Mutating a minibinder against methylthioribulose-1-phosphate dehydratase

A lone methionine sits among the helices and loops of this site on the target, methylthioribulose-1-phosphate dehydratase from Cryptococcus neoformans var. neoformans serotype D. All structures and outcomes here are computed, and none has been measured.

Target sequence: MAKTYTPEEAEALVHSHDPEHPANLICDLCREFYKLGWVTGTGGGISIRKDDVVYLAPSGVQKERIKPEHIFVLPFAQSSVPKPGSKRDFIRIPSKKGLNESQCTPLFWNAFTMREAGACIHTHSQHAVLLTLLLPRDAPSFRISHQEMIKGVRLGGVGKTLKFFETLEVPIIDNTAFEEDLTEGMAAAMARYPDAPAILVRRHGVYVWGNTWEQAKTQAECLDYLFEIACKMIQNKIPLEGDT

Starting binder, 66 residues: GYRRLRAERNDRGTIEYFDRRDDVVGFLRRIRNGFIFVLFDDDRRRWRMYYVDTLDEFDRFLASLL

Predicted structure:
């Protein structure tokens, strides 16, 4: 049975002295991601699912400047999966006028439903983008093996960790004019590649998820390392797969 | 006539749907409270995504697409 919130209970969902509360974490993490170049230009961010609710940043804002009072809260029920253009029943919306929830919401929801993830990160890292450009135009996925940082990545983003010698595979989907139009392509790729821990979007960036915000962040960092080294390996004609 | 996609369960529990050329054109995956079905719309060259609550609902839905 879904919990009903009074207006006071709903507002309290984003106000906490606990620095690990999701509303505080999203703000802190977005400041760190800004420094990494992942969420500059208002793109990207992180969503966290906890206690059957989903915490979302607003769209189109400077991510390094968001505060907990800017966070949207939606109920998480798999039967209420957000769809592009759908009206949603928010538990809490910011009082500041003119804010809308992240356009990545349905893509975050793919991770929460199809992987039972607790967090999902979207970045516009140049390494991710460049990698999608250096690979063959029609490459269905990025593949790399025999790299130590592979050990920081879990099967499907949520399972057991990989070994350094195993092949990591990250599917690549085509970009679209509007973020929410990626939703179906991302879901198809996640279904076709059940062990994929992330989805690359050609010329755009990457979606990375994990059981918790810590695991999602660790995986995003390890994958970003792998994307960067892969770009350099391709440019220097070093094969991505195999013990060479 | 009613066209029937060939289906196979993969080793991870996802049901894959194949067209007459044996290309994968769809996926049905169980989620906590239902199923997600994705199907490639070849005419528009786009994936379509559908949420269904039960296999009975899915069977009726799939029949309606054909």
């Amino acid at each position: 049975m879904a919990k009903t919130y009074t207006p006071e209970e709903a507002e309290a969902l984003v106000h906490s002295h606990d620095p690990e509360h999701p509303a505080n974490l999203i703000c802190d993490l977005c400041r760190e991601f800004y420094k990494l170049g992942w969420v500059t230009g208002t793109g990207g961010g992180i969503s966290i699912r906890k206690d059957d609710v989903v915490y979302l940043a607003p769209s189109g804002v400077q991510k390094e400047r968001i505060k907990p009072e800017h966070i949207f809260v939606l109920p998480f029920a798999q039967s209420s999966v957000p769809k592009p253009g759908s009206k949603r029943d928010f538990i809490r919306i910011p009082s500041k006028k003119g804010l809308n929830e992240s356009q990545c919401t349905p893509l975050f929801w793919n991770a929460f439903t199809m992987r039972e993830a607790g967090a999902c990160i979207h970045t516009h890292s140049q390494h991710a983008v460049l990698l999608t450009l250096l690979l063959p135009r029609d490459a269905p996925s990025f593949r790399i093996s025999h790299q130590e940082m592979i050990k920081g990545v879990r099967l499907g983003g949520v399972g057991k960790t990989l070994k350094f010698f195993e092949t990591l595979e990250v599917p690549i989907i085509d970009n679209t004019a509007f973020e929410e139009d990626l939703t179906e392509g991302m879901a198809a790729a996640m279904a076709r590649y059940p062990d994929a821990p992330a989805i690359l979007v050609r010329r755009h960036g990457v979606y990375v998820w994990g059981n918790t915000w810590e695991q999602a962040k660790t995986q995003a960092e390890c994958l970003d390392y792998l994307f960067e080294i892969a770009c350099k390996m391709i440019q220097n004609k070093i094969p991505l797969e195999g013990d060479t | 006539g009613y066209r029937r996609l060939r289906a196979e369960r993969n080793d991870r529990g996802t049901i894959e749907y194949f067209d007459r050329r044996d290309d994968v054109v769809g996926f049905l995956r169980r989620i906590r409270n239902g199923f997600i079905f994705v199907l490639f719309d070849d005419d528009r060259r786009r994936w379509r995504m559908y949420y269904v609550d039960t296999l009975d609902e899915f069977d009726r839905f799939l029949a309606s697409l054909l």

Each step mutates the working design, the best so far, and is compared with it. Mutations carry forward only when the modelled interface improves.

1. What happens when the starting binder takes F27I and V38Y? Prediction: The modelled interface deteriorates sharply. Binder Phe27 originally rests on target Ala191 and Arg192, and Val38, on the next strand, covers target Ala187 and Ala188. The mutant has no reliable pose. A lost ring or crowding against the alanines could be responsible.

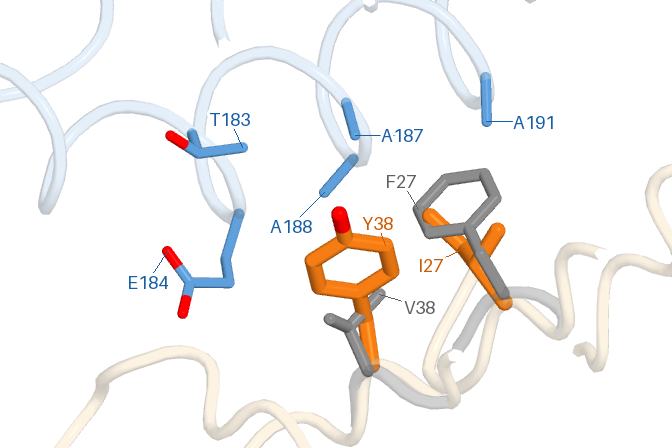
F27I and V38Y near target Ala187, Ala188 and Ala191, with the old binder laid onto the new pose, old side chains gray, new ones orange and target residues blue. Here and below, any dashes link polar atoms that lie close in one sampled model; the text goes by what most predictions agree on, which may be fewer bonds.

2. How do F27Q, W47S and R48H fare together? Prediction: They cause a large deterioration, leaving the binder's placement uncertain. The binder gives up both the Phe27 ring and Trp47, which lies across target Glu184, Gly185 and Ala188. Such small helix residues leave room for a broad ring, so the aromatic losses probably matter more than binder Arg48, which only grazes target Glu184.

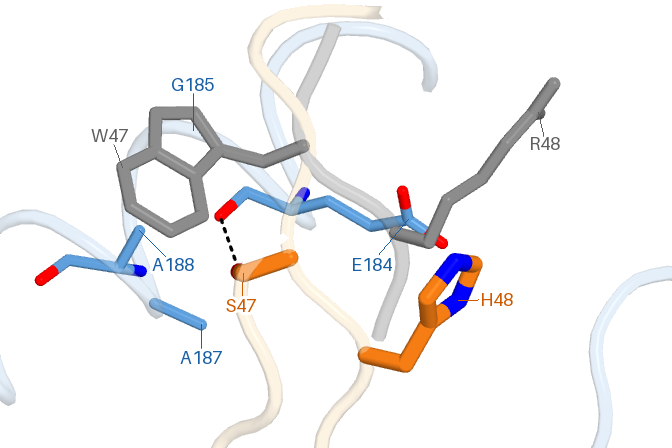
W47S and R48H beside target Glu184, Gly185 and Ala188.

3. What follows from N33F, V38L and M49Q? Prediction: The modelled interface is essentially unchanged. In a binder loop, Phe33 trades a backbone hydrogen bond with target Gln78 for packing against Phe76 and Gln78. On the binder's strands, Leu38 keeps only target Ala187, and Gln49 keeps target Glu184 but loses Thr183 and Ala187. Gains and losses may cancel.

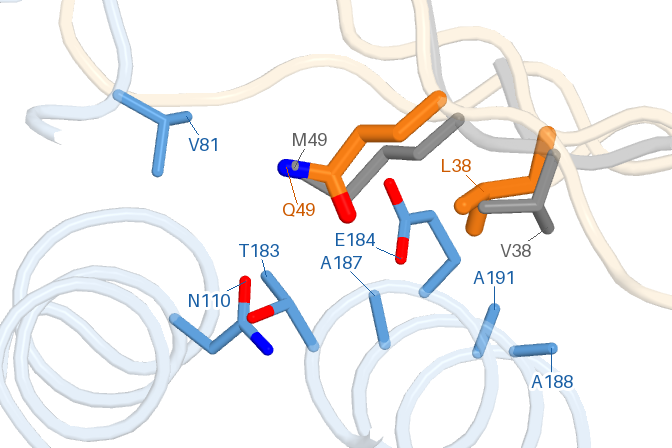
M49Q and V38L near target Thr183, Glu184, Ala187 and Ala188.

4. What does T14I do alone? Prediction: The modelled interface deteriorates. On the binder's second strand, Ile14 presses against target Ala191, which threonine merely brushes. However, binder Val38, Met49 and Tyr51 lose contact with target Ala187, Thr183 and Ser79 respectively, suggesting that the added bulk shifts the sheet.

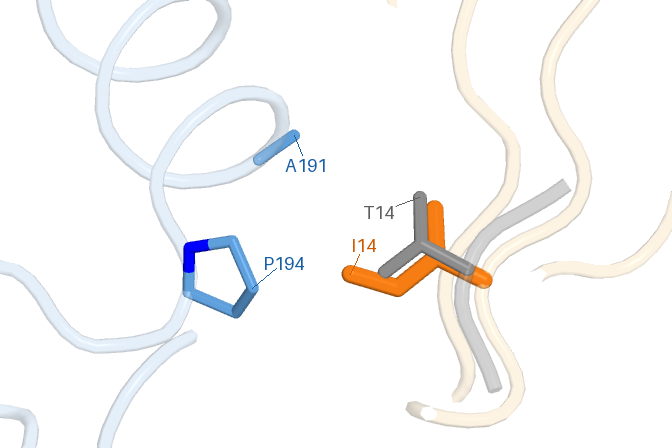
T14I beside target Ala191 and Pro194.

5. How does the design respond to M49I and T54D? Prediction: Deterioration is severe, and no dependable pose emerges. Binder Met49 reaches from its strand to target Thr183, Glu184 and Ala187, a fit that branched isoleucine may struggle to copy. Binder Thr54, in a loop, has no consistent target partner, but the new charge there could also contribute.

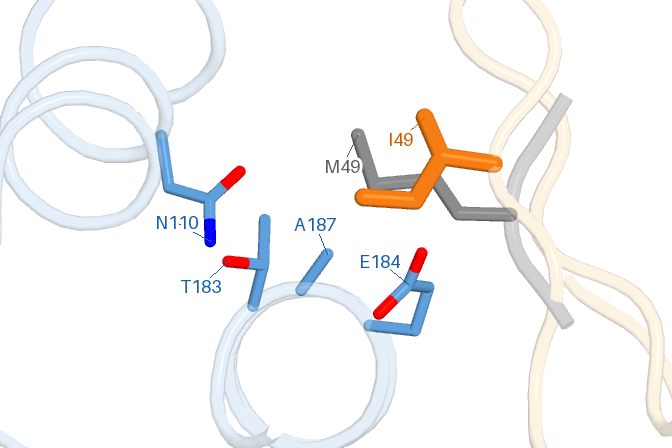
M49I near target Thr183, Glu184 and Ala187.

6. What is the effect of I31Q with R48K? Prediction: The modelled interface deteriorates greatly. Beforehand, binder loop residue Ile31 leans on target Gln78, while binder Arg48 hardly reaches the target. Losing a hydrophobic loop contact seems the likelier cause, though there is no trustworthy mutant pose to inspect.

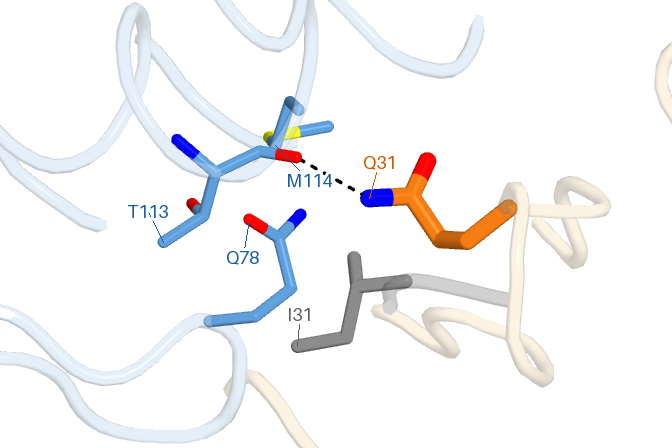
I31Q near target Gln78, Thr113 and Met114.

7. Where do R12Y, V24I and N33F lead? Prediction: The modelled interface improves, and all three loop mutations enter the working design. Binder Tyr12 replaces a salt bridge to target Asp195 with a hydrogen bond, lying against both Asp195 and Pro194. Binder Phe33 settles on target Phe76 and Ala77, while position 24 largely withdraws from target Arg192. Rings suit proline and phenylalanine surfaces, which may explain the shared gain.

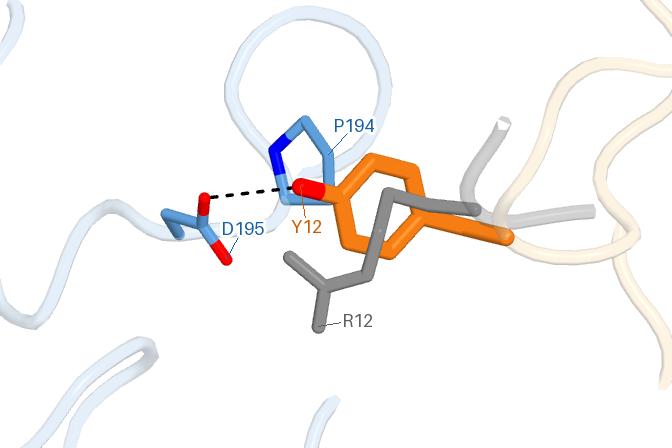
R12Y beside target Pro194 and Asp195.

8. What comes of R46H and M49K? Prediction: The modelled interface deteriorates steeply, with no credible pose remaining. In the working design, Met49 touches target Glu184, and binder Arg46 skims target Asp181. Lysine might seem a natural partner for glutamate, but partly burying its charge could cost more than pairing returns. Neither mutation is tested alone.

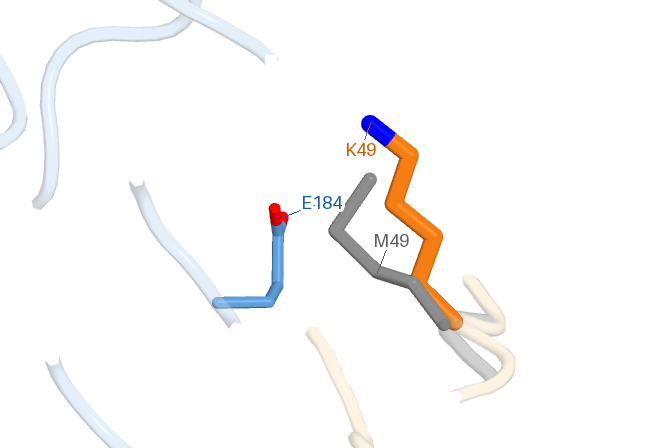
M49K beside target Glu184, with the old binder laid onto the new pose.

9. How do D11R and F61L affect the design? Prediction: The modelled interface improves, so both are kept. Binder loop residue Asp11 has no lasting target contact, whereas Arg11 forms a salt bridge with target Asp195. Charge complementarity is the plausible reason. Binder helix position 61 has no steady partner before or after, though an effect on the fold is possible.

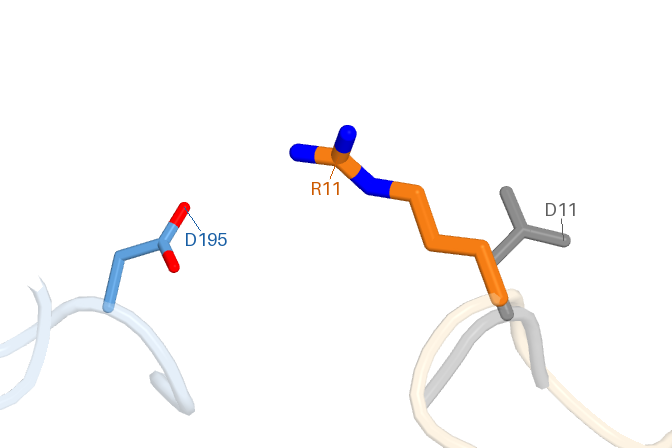
D11R beside target Asp195.

10. What if T14I is paired with V38I? Prediction: The pair improves the modelled interface and carries forward. Binder Ile14 reaches target Pro194, where threonine has no regular contact, and binder Ile38 covers target Ala187 and Ala188 as valine does. Binder Arg46 also gains a salt bridge to target Glu184. The contrast with step 4 suggests that the value of Ile14 depends on V38I or on the mutations already adopted.

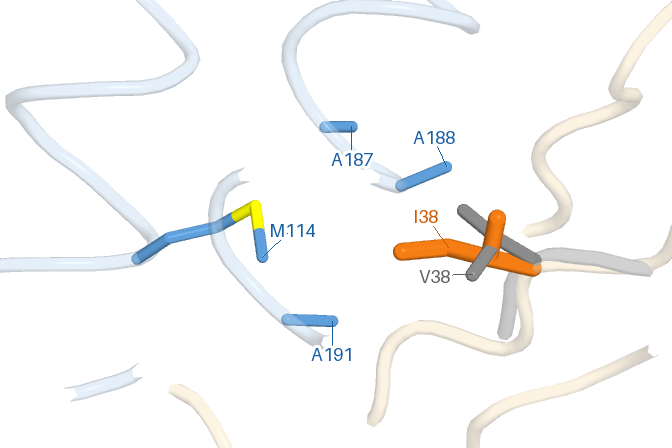
V38I near target Met114, Ala187 and Ala188.

11. What results from R11Y and F33T? Prediction: The modelled interface deteriorates. Binder Phe33 spans target Phe76, Ala77 and Gln78, but Thr33 engages only Gln78, albeit with a hydrogen bond. Binder Arg11 is only marginally touching target Asp195 at this stage, and Tyr11 finds no stable partner. Reduced loop coverage and the lost charge may both count.

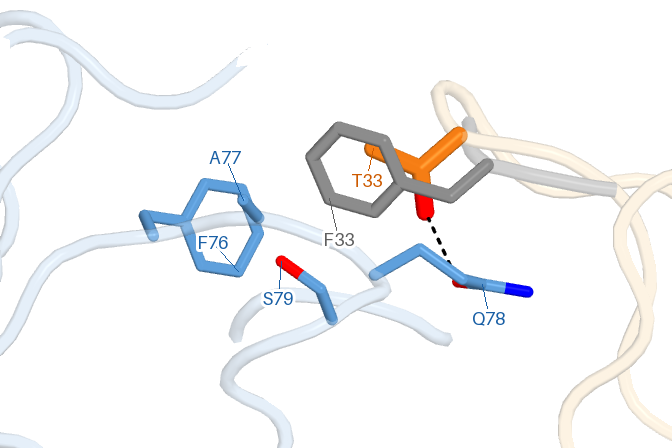
F33T beside target Phe76, Ala77 and Gln78.

12. How does the binder fare with I14N, F33G and I38F? Prediction: The deterioration is large, and the binder cannot be placed with confidence. The mutations remove hydrophobic side chains from target Pro194 and the Phe76 loop, and put a bulky ring opposite target Ala187 and Ala188. Any of these could disrupt the fit.

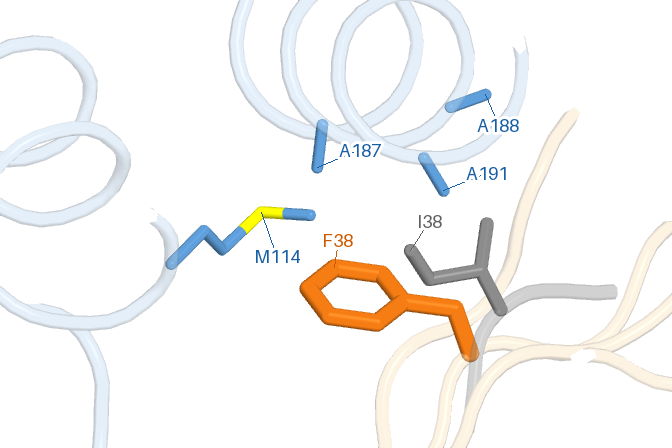
I38F near target Met114, Ala187 and Ala188.

13. What do F33W and I38V bring? Prediction: The modelled interface deteriorates markedly. Binder Trp33 keeps target Ala77 and Gln78 but misses Phe76, and binder Val38 retains only target Ala188. Binder Ile14 also leaves target Pro194. Enlarging one side chain while shrinking another may change how the whole binder sits.

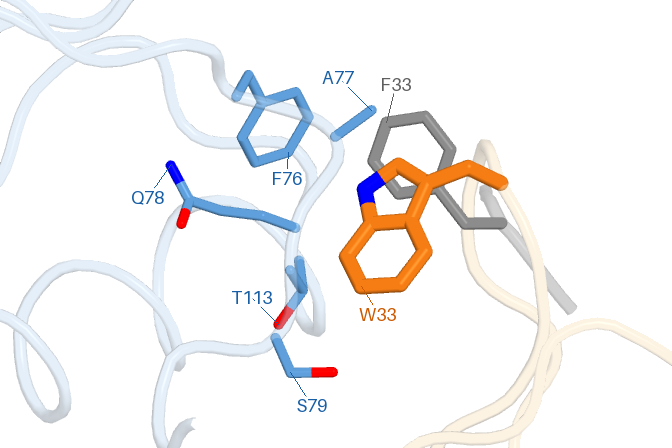
F33W beside target Phe76, Ala77 and Gln78.

14. What about F33W with R46K and M49I? Prediction: This combination makes the modelled interface deteriorate. Binder Trp33 holds phenylalanine's contacts and adds target Thr113, which binder Ile31 loses. Binder Ile49 keeps methionine's partners, but Lys46 lacks the salt bridge to target Glu184. That loss may matter, although tryptophan and isoleucine are not cleared simply because their contacts persist.

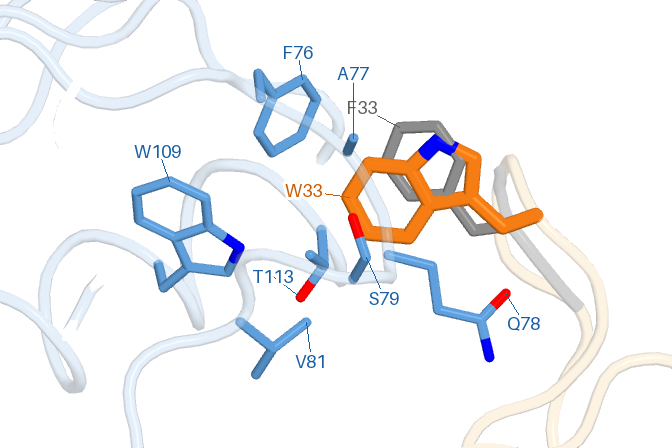
F33W among target Phe76, Gln78, Trp109 and Thr113.

15. What does F27L do by itself? Prediction: The modelled interface deteriorates drastically, and no convincing pose is found. Leucine is hydrophobic too, so the result suggests that target Ala191 and Arg192 call for the broad, flat ring of binder Phe27. Losing that ring could also account for steps 1 and 2.

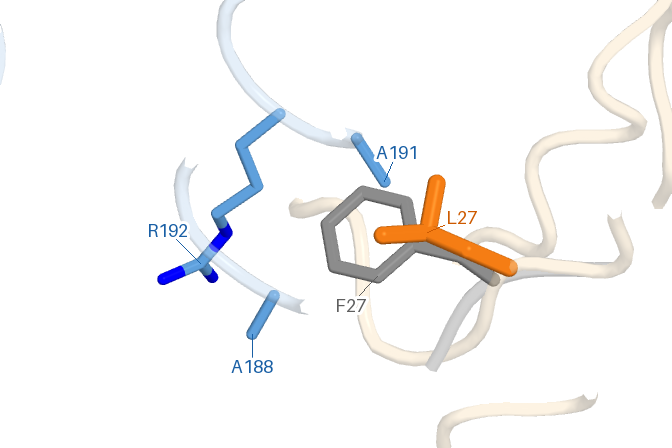
F27L near target Ala188, Ala191 and Arg192.

16. How does R29Q change matters? Prediction: The modelled interface improves, and the mutation joins the working design. On the binder's third strand, Gln29 preserves arginine's packing against target Met114 and its hydrogen bond to that residue's backbone. It also removes a positive charge beside target Arg115, so relief of repulsion is the likely benefit.

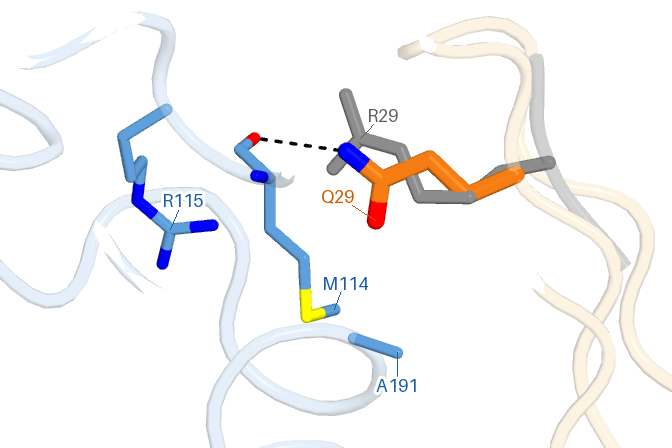
R29Q beside target Met114 and Arg115.

17. What is the result of Y12I? Prediction: The modelled interface holds roughly level, and the working design keeps Tyr12. Binder Ile12 still meets target Pro194 but gives up the hydrogen bond to Asp195. That bond may be dispensable, or new contacts from binder Asn10 to target Ala191 and Pro194 may compensate.

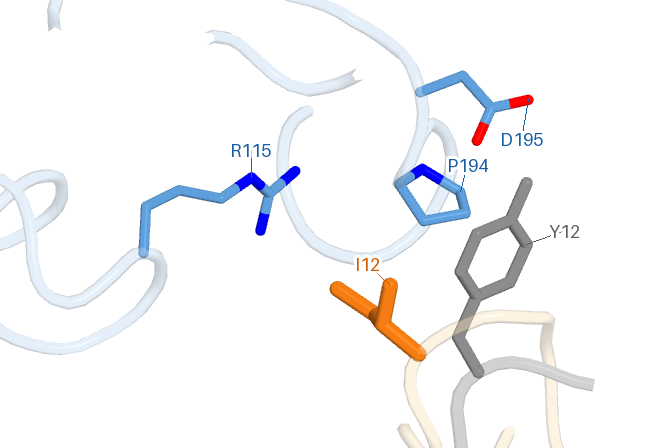
Y12I beside target Pro194 and Asp195.

The best design overall comes from step 16 and carries D11R, R12Y, T14I, V24I, R29Q, N33F, V38I and F61L. Its interface is confidently modelled and greatly improved over the start.

Final sequence: GYRRLRAERNRYGIIEYFDRRDDIVGFLQRIRFGFIFILFDDDRRRWRMYYVDTLDEFDRLLASLL

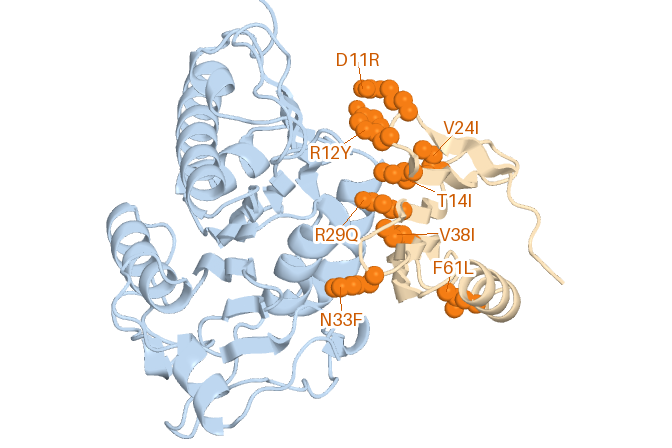
The final complex, with the target pale blue, the binder pale orange and side chains that differ from the start as orange spheres.

The predictions favor a hydrophobic binder sheet against the target's alanine-rich helix. The clearest need is phenylalanine at binder position 27, over target Ala191 and Arg192. Combined mutations suggest, less directly, a medium aliphatic side chain such as isoleucine at binder position 38, tryptophan at 47 and methionine at 49.

Around this core, the favored binder has Ile31 against target Thr113, Phe33 on the target's Phe76 loop, and tyrosine or isoleucine at position 12 against target Pro194, joined there by binder Ile14 in a suitable background. Binder Arg11 and Arg46 pair with target Asp195 and Glu184, while neutral Gln29 contacts the site's methionine, target Met114.

The predictions argue against a positive charge at binder position 29 and against losing the ring at 27. With less certainty, they also disfavor aromatics at 38, lysine or isoleucine at 49, glutamine at 31, and glycine, threonine or tryptophan at 33.